# Nanobody mutations at a phenylalanine site on a Ruminococcus protein

A phenylalanine on a strand, next to a proline and near polar and charged side chains, marked the site studied here. The target was a conserved domain protein from Ruminococcus, possibly represented by a single domain, and the binder was a nanobody of 115 residues. All structures and outcomes came from calculation, and none was measured in the laboratory.

Target sequence: MKKRKFTLKTEFGAEKVKFAISEYLESFIPGGGLYLGLMSWDEDLGCWTSYCDVSTNLPETSFLHVPPENAIYIRDDKYWYPALKEILTDEKLAFPTNRKLSSGYCTYDEWILSDKLKEIAEEIE

Starting nanobody: QVQLQESGGGLVQPGGSLRLSCAASGSTSSVTLYGWYRQPPGKQREWVATIFRDDTTYYADSVKGRFAISRDNAKNTVYLQMNDLKPEDTAVYYCNAYSTKSDSWGQGTQVTVSS

Modelled complex:
Amino acid sequence: MKKRKFTLKTEFGAEKVKFAISEYLESFIPGGGLYLGLMSWDEDLGCWTSYCDVSTNLPETSFLHVPPENAIYIRDDKYWYPALKEILTDEKLAFPTNRKLSSGYCTYDEWILSDKLKEIAEEIE
Amino acid sequence: QVQLQESGGGLVQPGGSLRLSCAASGSTSSVTLYGWYRQPPGKQREWVATIFRDDTTYYADSVKGRFAISRDNAKNTVYLQMNDLKPEDTAVYYCNAYSTKSDSWGQGTQVTVSS
């Protein structure tokens, strides 16, 4: 059985997480608009709830080149991103292409999702 | 830190082949994946291929079926076999070693595809 749950260790504690994935139906970007998010286990409610949106759907004007297939764009968040990078690469769920894109005053790192991530992530609306 | 040294670039005719090498030294046990990148004249550096420690590989669409990334663990060396080369493959090729704590680059090796 493939591992689907992970421990996200931030400076504020550990969270049990799993991945959520979907496609934006009205994306004009080649390769479609992929959404990737994290869900965390809420012990008080006894269910999975949204933890964060990992990917950002960038406007078409942010792209100088056609994105690679299965690309997503992740903002450098101080709290969850360092811990997430460890999970993504150690578990072979995604890898960085070292391309950065700008939108507004923010910079985003380009990552390629692996086939493994697409198999284990929960598909959502 | 990891040190990387590329070699194997040169001038080749269209349809030809080259094999690039990237020798890795230093703290290589922390590296989770290696990659090849290229910077065409007047353009941004672009991703070409990636290899994980378990030899799982991924390729940019523009090189699929023509290029093959591989590694030799005993030699701490990563290779890029480039076949059926085209003028648009002309670029400086860079090797990259990735870990979450650091990101190391080689100096680059020039590949020129021209008659």

Residues were numbered sequentially along each chain, without an antibody numbering scheme. At the start, the target's Phe95 lay against nanobody residues Trp47, Thr50, Phe52 and Tyr58. Each variant was made from the current lead, initially the starting design, and compared with it.

## Aspartate 54 to glycine

Asp54, in the nanobody's CDR2 loop, lay against the target's Lys92 and formed a salt bridge with it. With glycine there, predicted binding was essentially unchanged, and the starting design remained the lead. Gly54 only grazed Lys92, while the nanobody's Tyr58 gained a hydrogen bond to the backbone of target Asp115. Either the salt bridge contributed little or the new bond offset its loss.

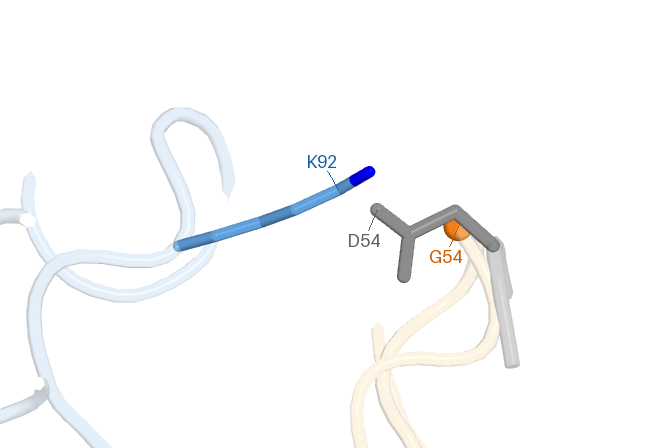
Aspartate 54 to glycine beside target Lys92, with the old side chain in gray, the new residue in orange and the target in blue. Dashes in these pictures mark polar contacts in a single prediction; the text goes by what most predictions agree on, which may be fewer bonds.

## Tyrosine 58 to serine

Tyr58, also in CDR2, rested on the target's Phe95 and Ser114. The serine variant was a much poorer predicted binder, could not be placed reliably on the target, and was dropped. Serine retained a hydroxyl but lacked the ring, which had probably helped to cover Phe95.

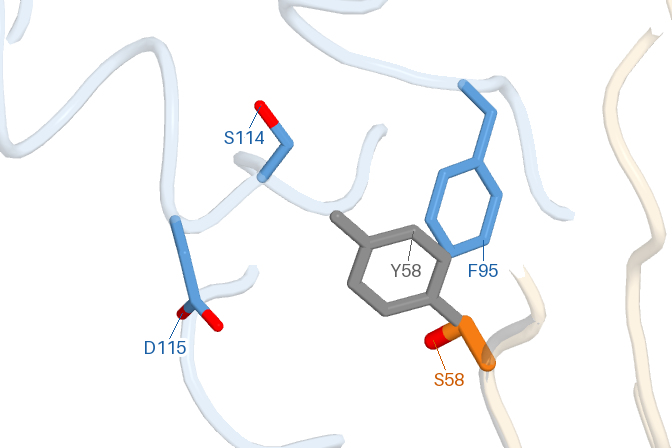
Tyrosine 58 to serine, overlaid on the earlier pose, with target Phe95, Ser114 and Asp115.

## Phenylalanine 52 to leucine and tyrosine 98 to glycine

Phe52 in CDR2 contacted the target's Lys92 and Phe95, and Tyr98 in CDR3 contacted its Thr89 and Pro96. Replacing both brought a large predicted loss, so the lead stood. No dependable binding mode emerged. The removal of aromatic surface was a likely cause, although the effect could not be divided between the mutations.

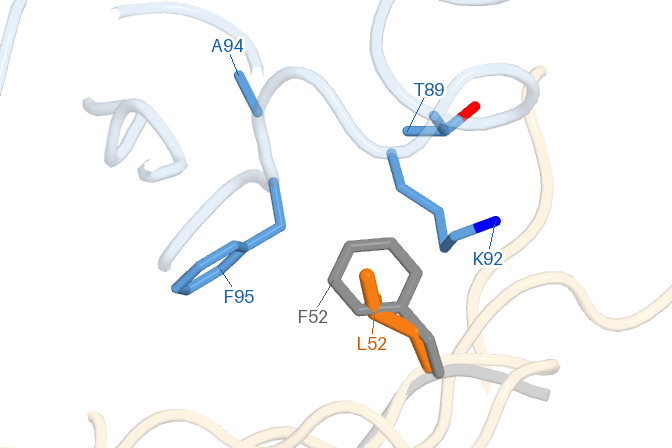
Phenylalanine 52 to leucine, overlaid on the earlier pose, with target Thr89, Lys92, Ala94 and Phe95.

## Phenylalanine 52 to arginine and tyrosine 58 to glycine

Both original CDR2 rings touched the target's Phe95, with Phe52 also meeting Lys92 and Tyr58 meeting Ser114. This variant was a far poorer predicted binder and was discarded, its position on the target unresolved. Arginine may have been repelled by Lys92, but the missing ring at position 58 could have accounted for the result by itself.

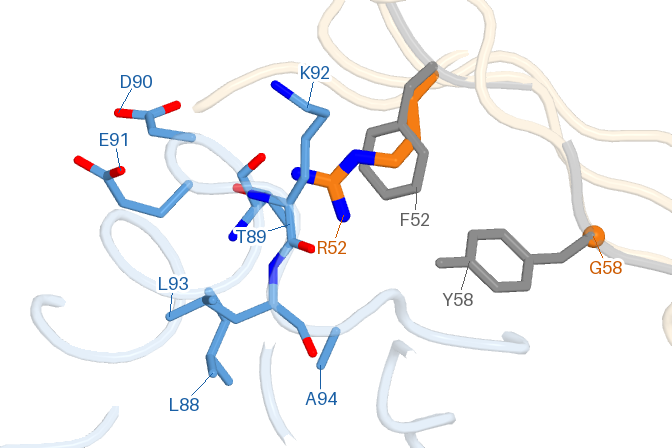
Phenylalanine 52 to arginine and tyrosine 58 to glycine, overlaid on the earlier pose, with target Leu88 through Ala94.

## Tyrosine 58 to lysine

Lysine replaced the CDR2 ring that lay on target Phe95 and Ser114. A large predicted loss followed, and the mutation was not kept. The modelled complex was too uncertain to show contacts. Although the target's acidic Asp115 was nearby, a flexible, charged chain apparently could not substitute for a flat ring.

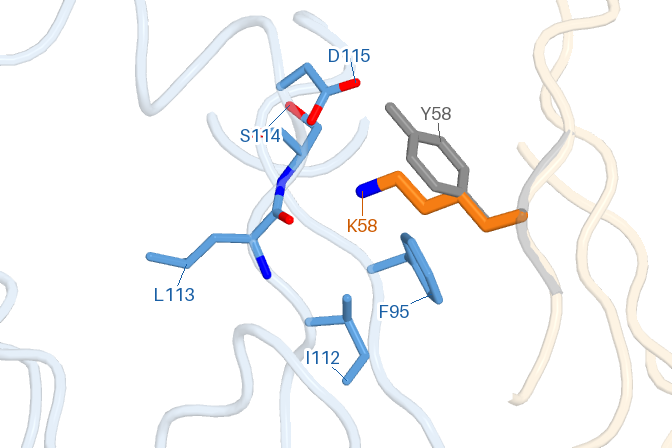
Tyrosine 58 to lysine, overlaid on the earlier pose, with target Phe95 and Ile112 through Asp115.

## Tyrosine 58 to histidine

This mutation put a different aromatic ring in place of the tyrosine touching target Phe95 and Ser114. It gave a much poorer predicted binder with no trustworthy pose, leaving the lead in place. Histidine is smaller and more polar than tyrosine. Together with serine and lysine, it suggested that the position needed a broad, largely nonpolar face.

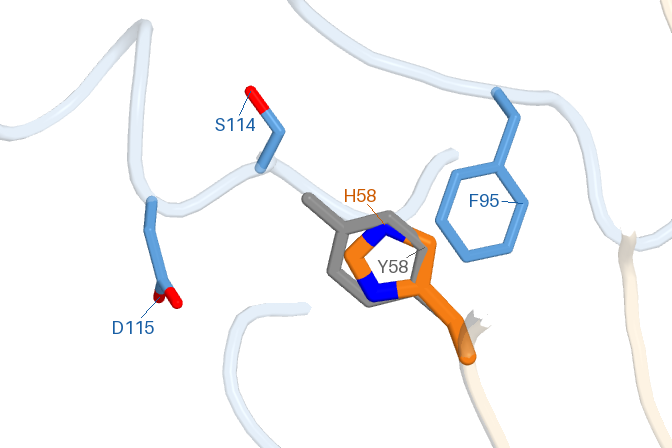
Tyrosine 58 to histidine, overlaid on the earlier pose, with target Phe95, Ser114 and Asp115.

## Tyrosine 98 to valine

The nanobody's Tyr98 spanned the target's helical Thr89 and its strand residue Pro96. Valine produced a large predicted loss and was rejected. The binding geometry became uncertain, plausibly because a short, branched side chain could not span that distance or offer a ring to the proline.

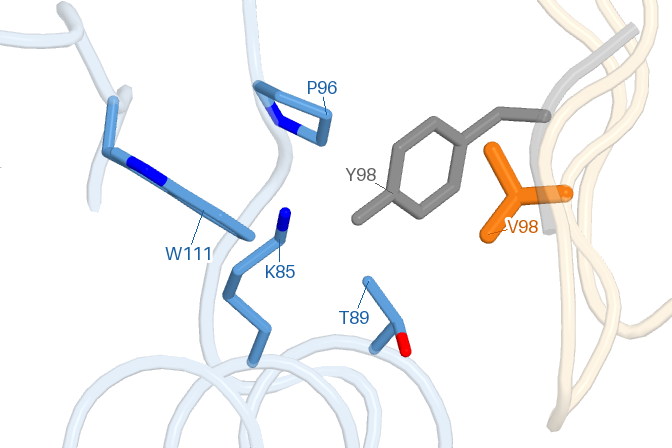
Tyrosine 98 to valine, with target Lys85, Thr89, Pro96 and Trp111.

## Phenylalanine 52 to tyrosine

Here a hydroxyl was added to the CDR2 ring lying against target Lys92 and Phe95. The variant was a poorer predicted binder and was not carried forward. It yielded no reliable pose, so contacts could not explain the result. One possibility was that the hydroxyl sat in a confined spot without a hydrogen-bonding partner.

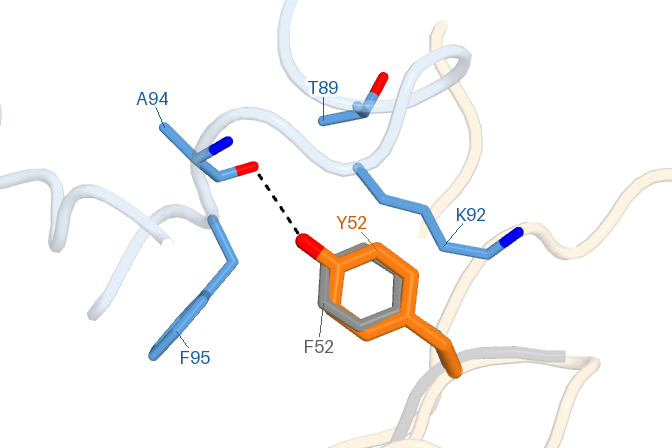
Phenylalanine 52 to tyrosine, with target Thr89, Lys92, Ala94 and Phe95.

## Aspartate 54 to tryptophan

Tryptophan replaced the nanobody aspartate that paired with target Lys92. The predicted loss was large, no convincing complex was obtained, and the starting design stayed in the lead. Because glycine had removed the same salt bridge harmlessly, the bulk of tryptophan was a likelier cause than the missing charge.

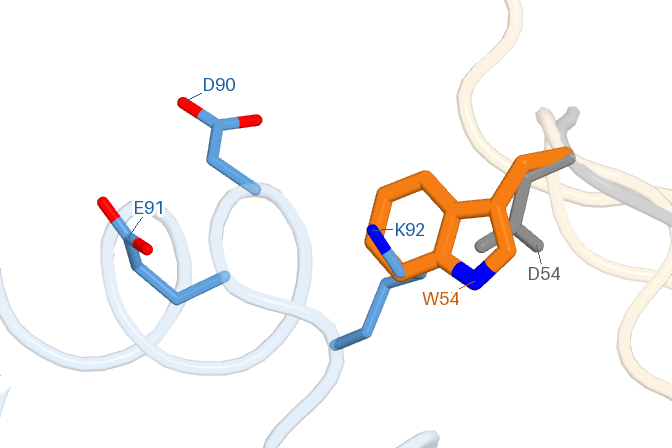
Aspartate 54 to tryptophan, overlaid on the earlier pose, with target Asp90, Glu91 and Lys92.

## Phenylalanine 52 to tryptophan and tyrosine 98 to tryptophan

These mutations enlarged the CDR2 ring on target Lys92 and Phe95 and the CDR3 ring on target Thr89 and Pro96. The variant was a better predicted binder and became the current lead.

Both tryptophans preserved the earlier contacts, while Trp52 also reached the target's Thr89 and Ala94 and Trp98 reached its Trp111. Elsewhere on the nanobody, Trp47 met target Pro68, Thr100 hydrogen-bonded to target Glu86, and Tyr37 moved its backbone hydrogen bond from target Pro96 to Thr97. The wider rings probably covered more nonpolar surface, but neither was tested alone.

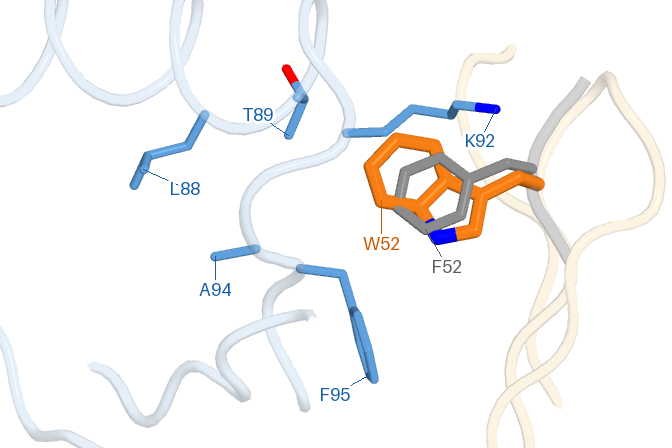
Phenylalanine 52 to tryptophan, with target Leu88, Thr89, Lys92, Ala94 and Phe95.

## Aspartate 103 to glutamate

Asp103 in CDR3 made only marginal contact with the target's loop residue Asn98. Lengthening it to glutamate caused a predicted loss, and the double-tryptophan lead was retained. Glu103 did form a hydrogen bond to Asn98, so the contacts did not explain the outcome. Holding a flexible, charged side chain against a neutral partner may have cost more than the bond returned.

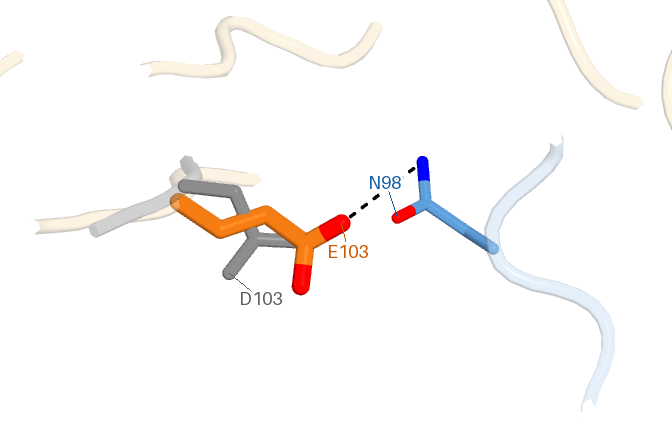
Aspartate 103 to glutamate, with target Asn98.

## Leucine 33 to glycine

In the current lead, Leu33 of CDR1 only brushed the target's Phe95 and Pro96. The glycine variant was a far poorer predicted binder and was set aside.

Gly33 had no lasting target contact. The nanobody's Tyr37 lost its packing and hydrogen bond with target Asn98, and Trp98 exchanged contact with target Thr89 for Phe95. New hydrogen bonds from Tyr37 to the target's Pro96 backbone and from Thr100 to its Asp90 did not compensate. Leucine therefore seemed to matter mainly by supporting neighboring side chains.

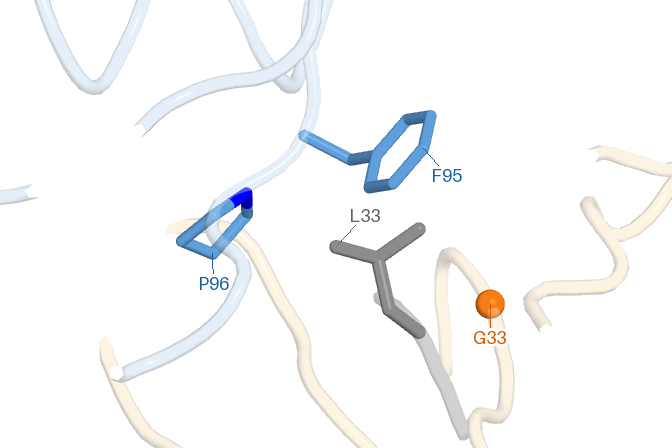
Leucine 33 to glycine, with target Phe95 and Pro96.

## Leucine 33 to alanine and aspartate 103 to leucine

Both nanobody residues touched the target lightly, Leu33 at Phe95 and Pro96 and Asp103 at Asn98. Together the mutations gave a large predicted loss and an indeterminate pose, and neither was kept. Alanine may have left a gap as glycine presumably did, and leucine could not hydrogen-bond to Asn98, but these effects were not separated.

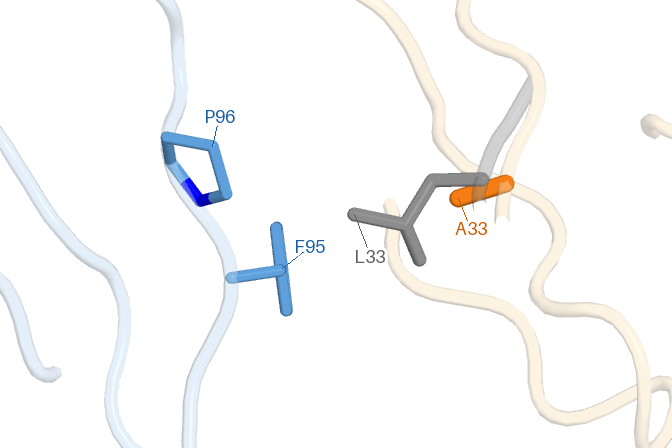
Leucine 33 to alanine, overlaid on the earlier pose, with target Phe95 and Pro96.

## Threonine 100 to serine

Thr100 in CDR3 lay against the target's helical Lys85 and Glu86 and hydrogen-bonded to the latter. Serine brought a predicted gain, and this variant took over as the current lead.

Ser100 simply rested on Glu86. The nanobody's Tyr58 gained a hydrogen bond to the backbone of target Asp115, Tyr37 returned from the target's Thr97 backbone to that of Pro96, and Trp47 left target Pro68. With fewer contacts at the mutated position, the cause was unclear, though removing threonine's branch may have let the interface settle.

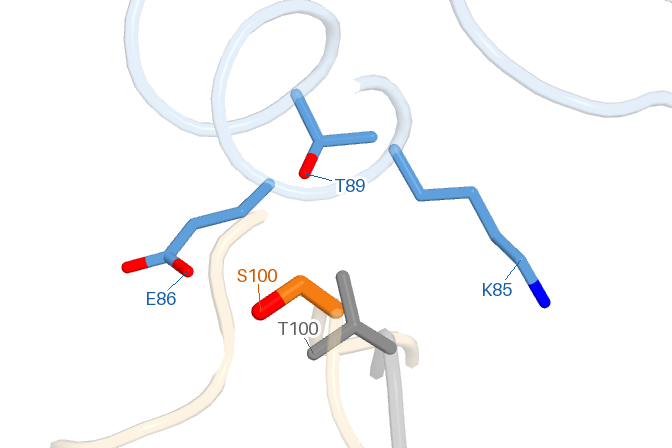
Threonine 100 to serine, with target Lys85, Glu86 and Thr89.

## Threonine 50 to tryptophan

Thr50 in CDR2 sat against the target's Phe95, among the nanobody's aromatic residues. Tryptophan made a much poorer predicted binder that could not be positioned with confidence, so the lead was unchanged. The large ring probably intruded on the space that Phe95 occupied.

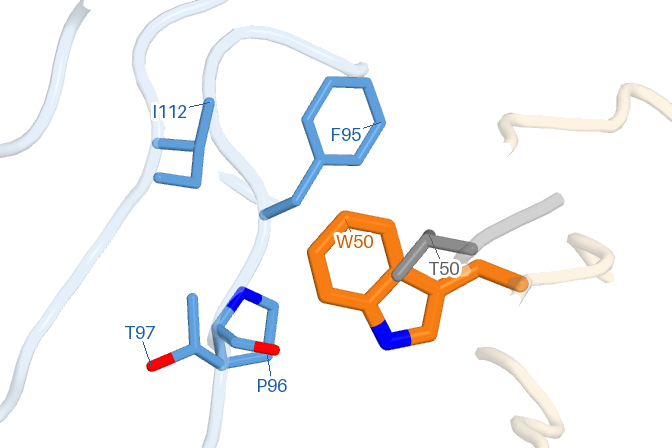
Threonine 50 to tryptophan, with target Phe95, Pro96, Thr97 and Ile112.

## Leucine 33 to phenylalanine

In this lead, the nanobody's Leu33 lay against target Phe95. Phenylalanine gave neither a clear predicted gain nor a loss, and leucine was retained. Phe33 touched both Thr89 and Phe95 of the target, but the nanobody's Ser100 lost contact with target Glu86, as did Trp105 with target Asn98. Either hydrophobic side chain appeared able to fill the space.

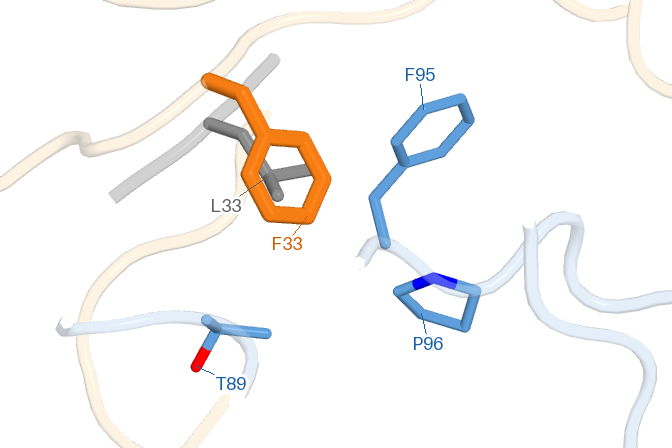
Leucine 33 to phenylalanine, with target Thr89, Phe95 and Pro96.

## Aspartate 103 to asparagine

The nanobody aspartate that skimmed target Asn98 was exchanged for its neutral amide. The result was a better predicted binder, which became the current lead. Asn103 hydrogen-bonded to Asn98, and the nanobody's Asn96 gained a bond to the same target residue. Since glutamate had also bonded to Asn98 without benefit, the advantage likely lay in a short, uncharged group able both to donate and to accept hydrogen bonds.

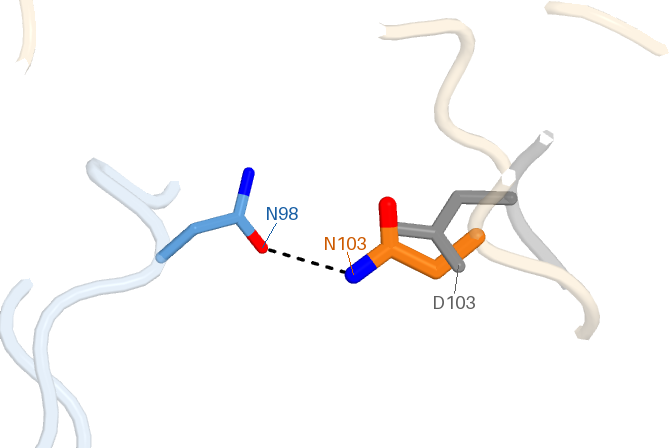
Aspartate 103 to asparagine, with target Asn98.

## Serine 100 to methionine

The nanobody's Ser100 now contacted target Lys85 and Glu86. Predicted binding stayed about level with methionine, and serine was kept. Met100 touched the same residues, and the nanobody's Trp47 regained target Pro68. However, Leu33 lost target Thr89, Trp98 lost target Trp111, and Tyr37 lost its bond to the target's Pro96 backbone. Position 100 thus seemed to tolerate length and to need no hydroxyl.

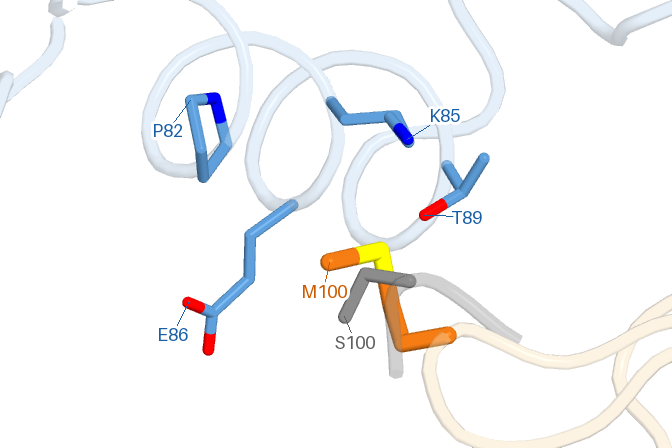
Serine 100 to methionine, with target Pro82, Lys85, Glu86 and Thr89.

## The resulting design

The best design carried phenylalanine 52 to tryptophan, tyrosine 98 to tryptophan, threonine 100 to serine and aspartate 103 to asparagine. It was a far better predicted binder than the starting nanobody, and its interface was modelled with confidence.

Final nanobody: QVQLQESGGGLVQPGGSLRLSCAASGSTSSVTLYGWYRQPPGKQREWVATIWRDDTTYYADSVKGRFAISRDNAKNTVYLQMNDLKPEDTAVYYCNAWSSKSNSWGQGTQVTVSS

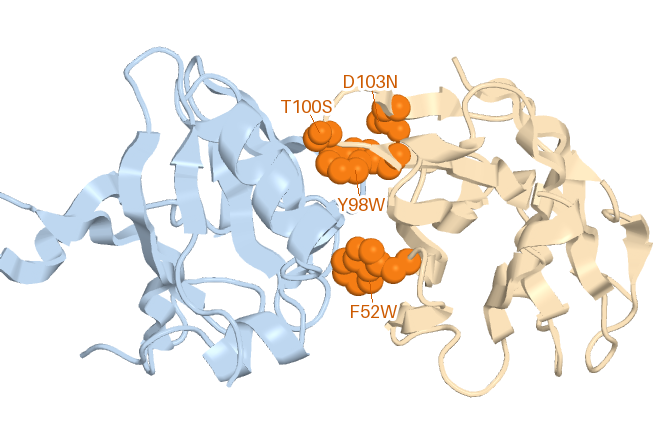
The final complex, with the target in pale blue, the nanobody in pale orange and the side chains that differ from the start as orange spheres.

## What the target wanted from a binder

The predictions favored a hydrophobic enclosure around the target's Phe95, formed by nanobody Leu33, Trp47, Thr50, Trp52 and Tyr58. Position 58 favored tyrosine, which also bonded to the backbone of target Asp115. Position 33 accepted leucine or phenylalanine, and position 50 favored compact threonine over tryptophan. Tryptophans at 52 and 98 were favored as a pair, with Trp98 covering the target's Lys85, Thr89, Pro96 and Trp111.

Around the target's Asn98, the predictions favored neutral hydrogen-bonding groups. Nanobody Asn103 worked there alongside the unmutated Asn96 and framework Tyr37, which also bonded to the target backbone. At position 100, unbranched serine and methionine fared alike, and the salt bridge from Asp54 to target Lys92 appeared dispensable.

The predictions argued against smaller or charged replacements for the nanobody's Tyr58, short side chains at 98 and glycine at 33. They also disfavored tyrosine at 52, acidic residues at 103, and the bulk of tryptophan at 50 or 54.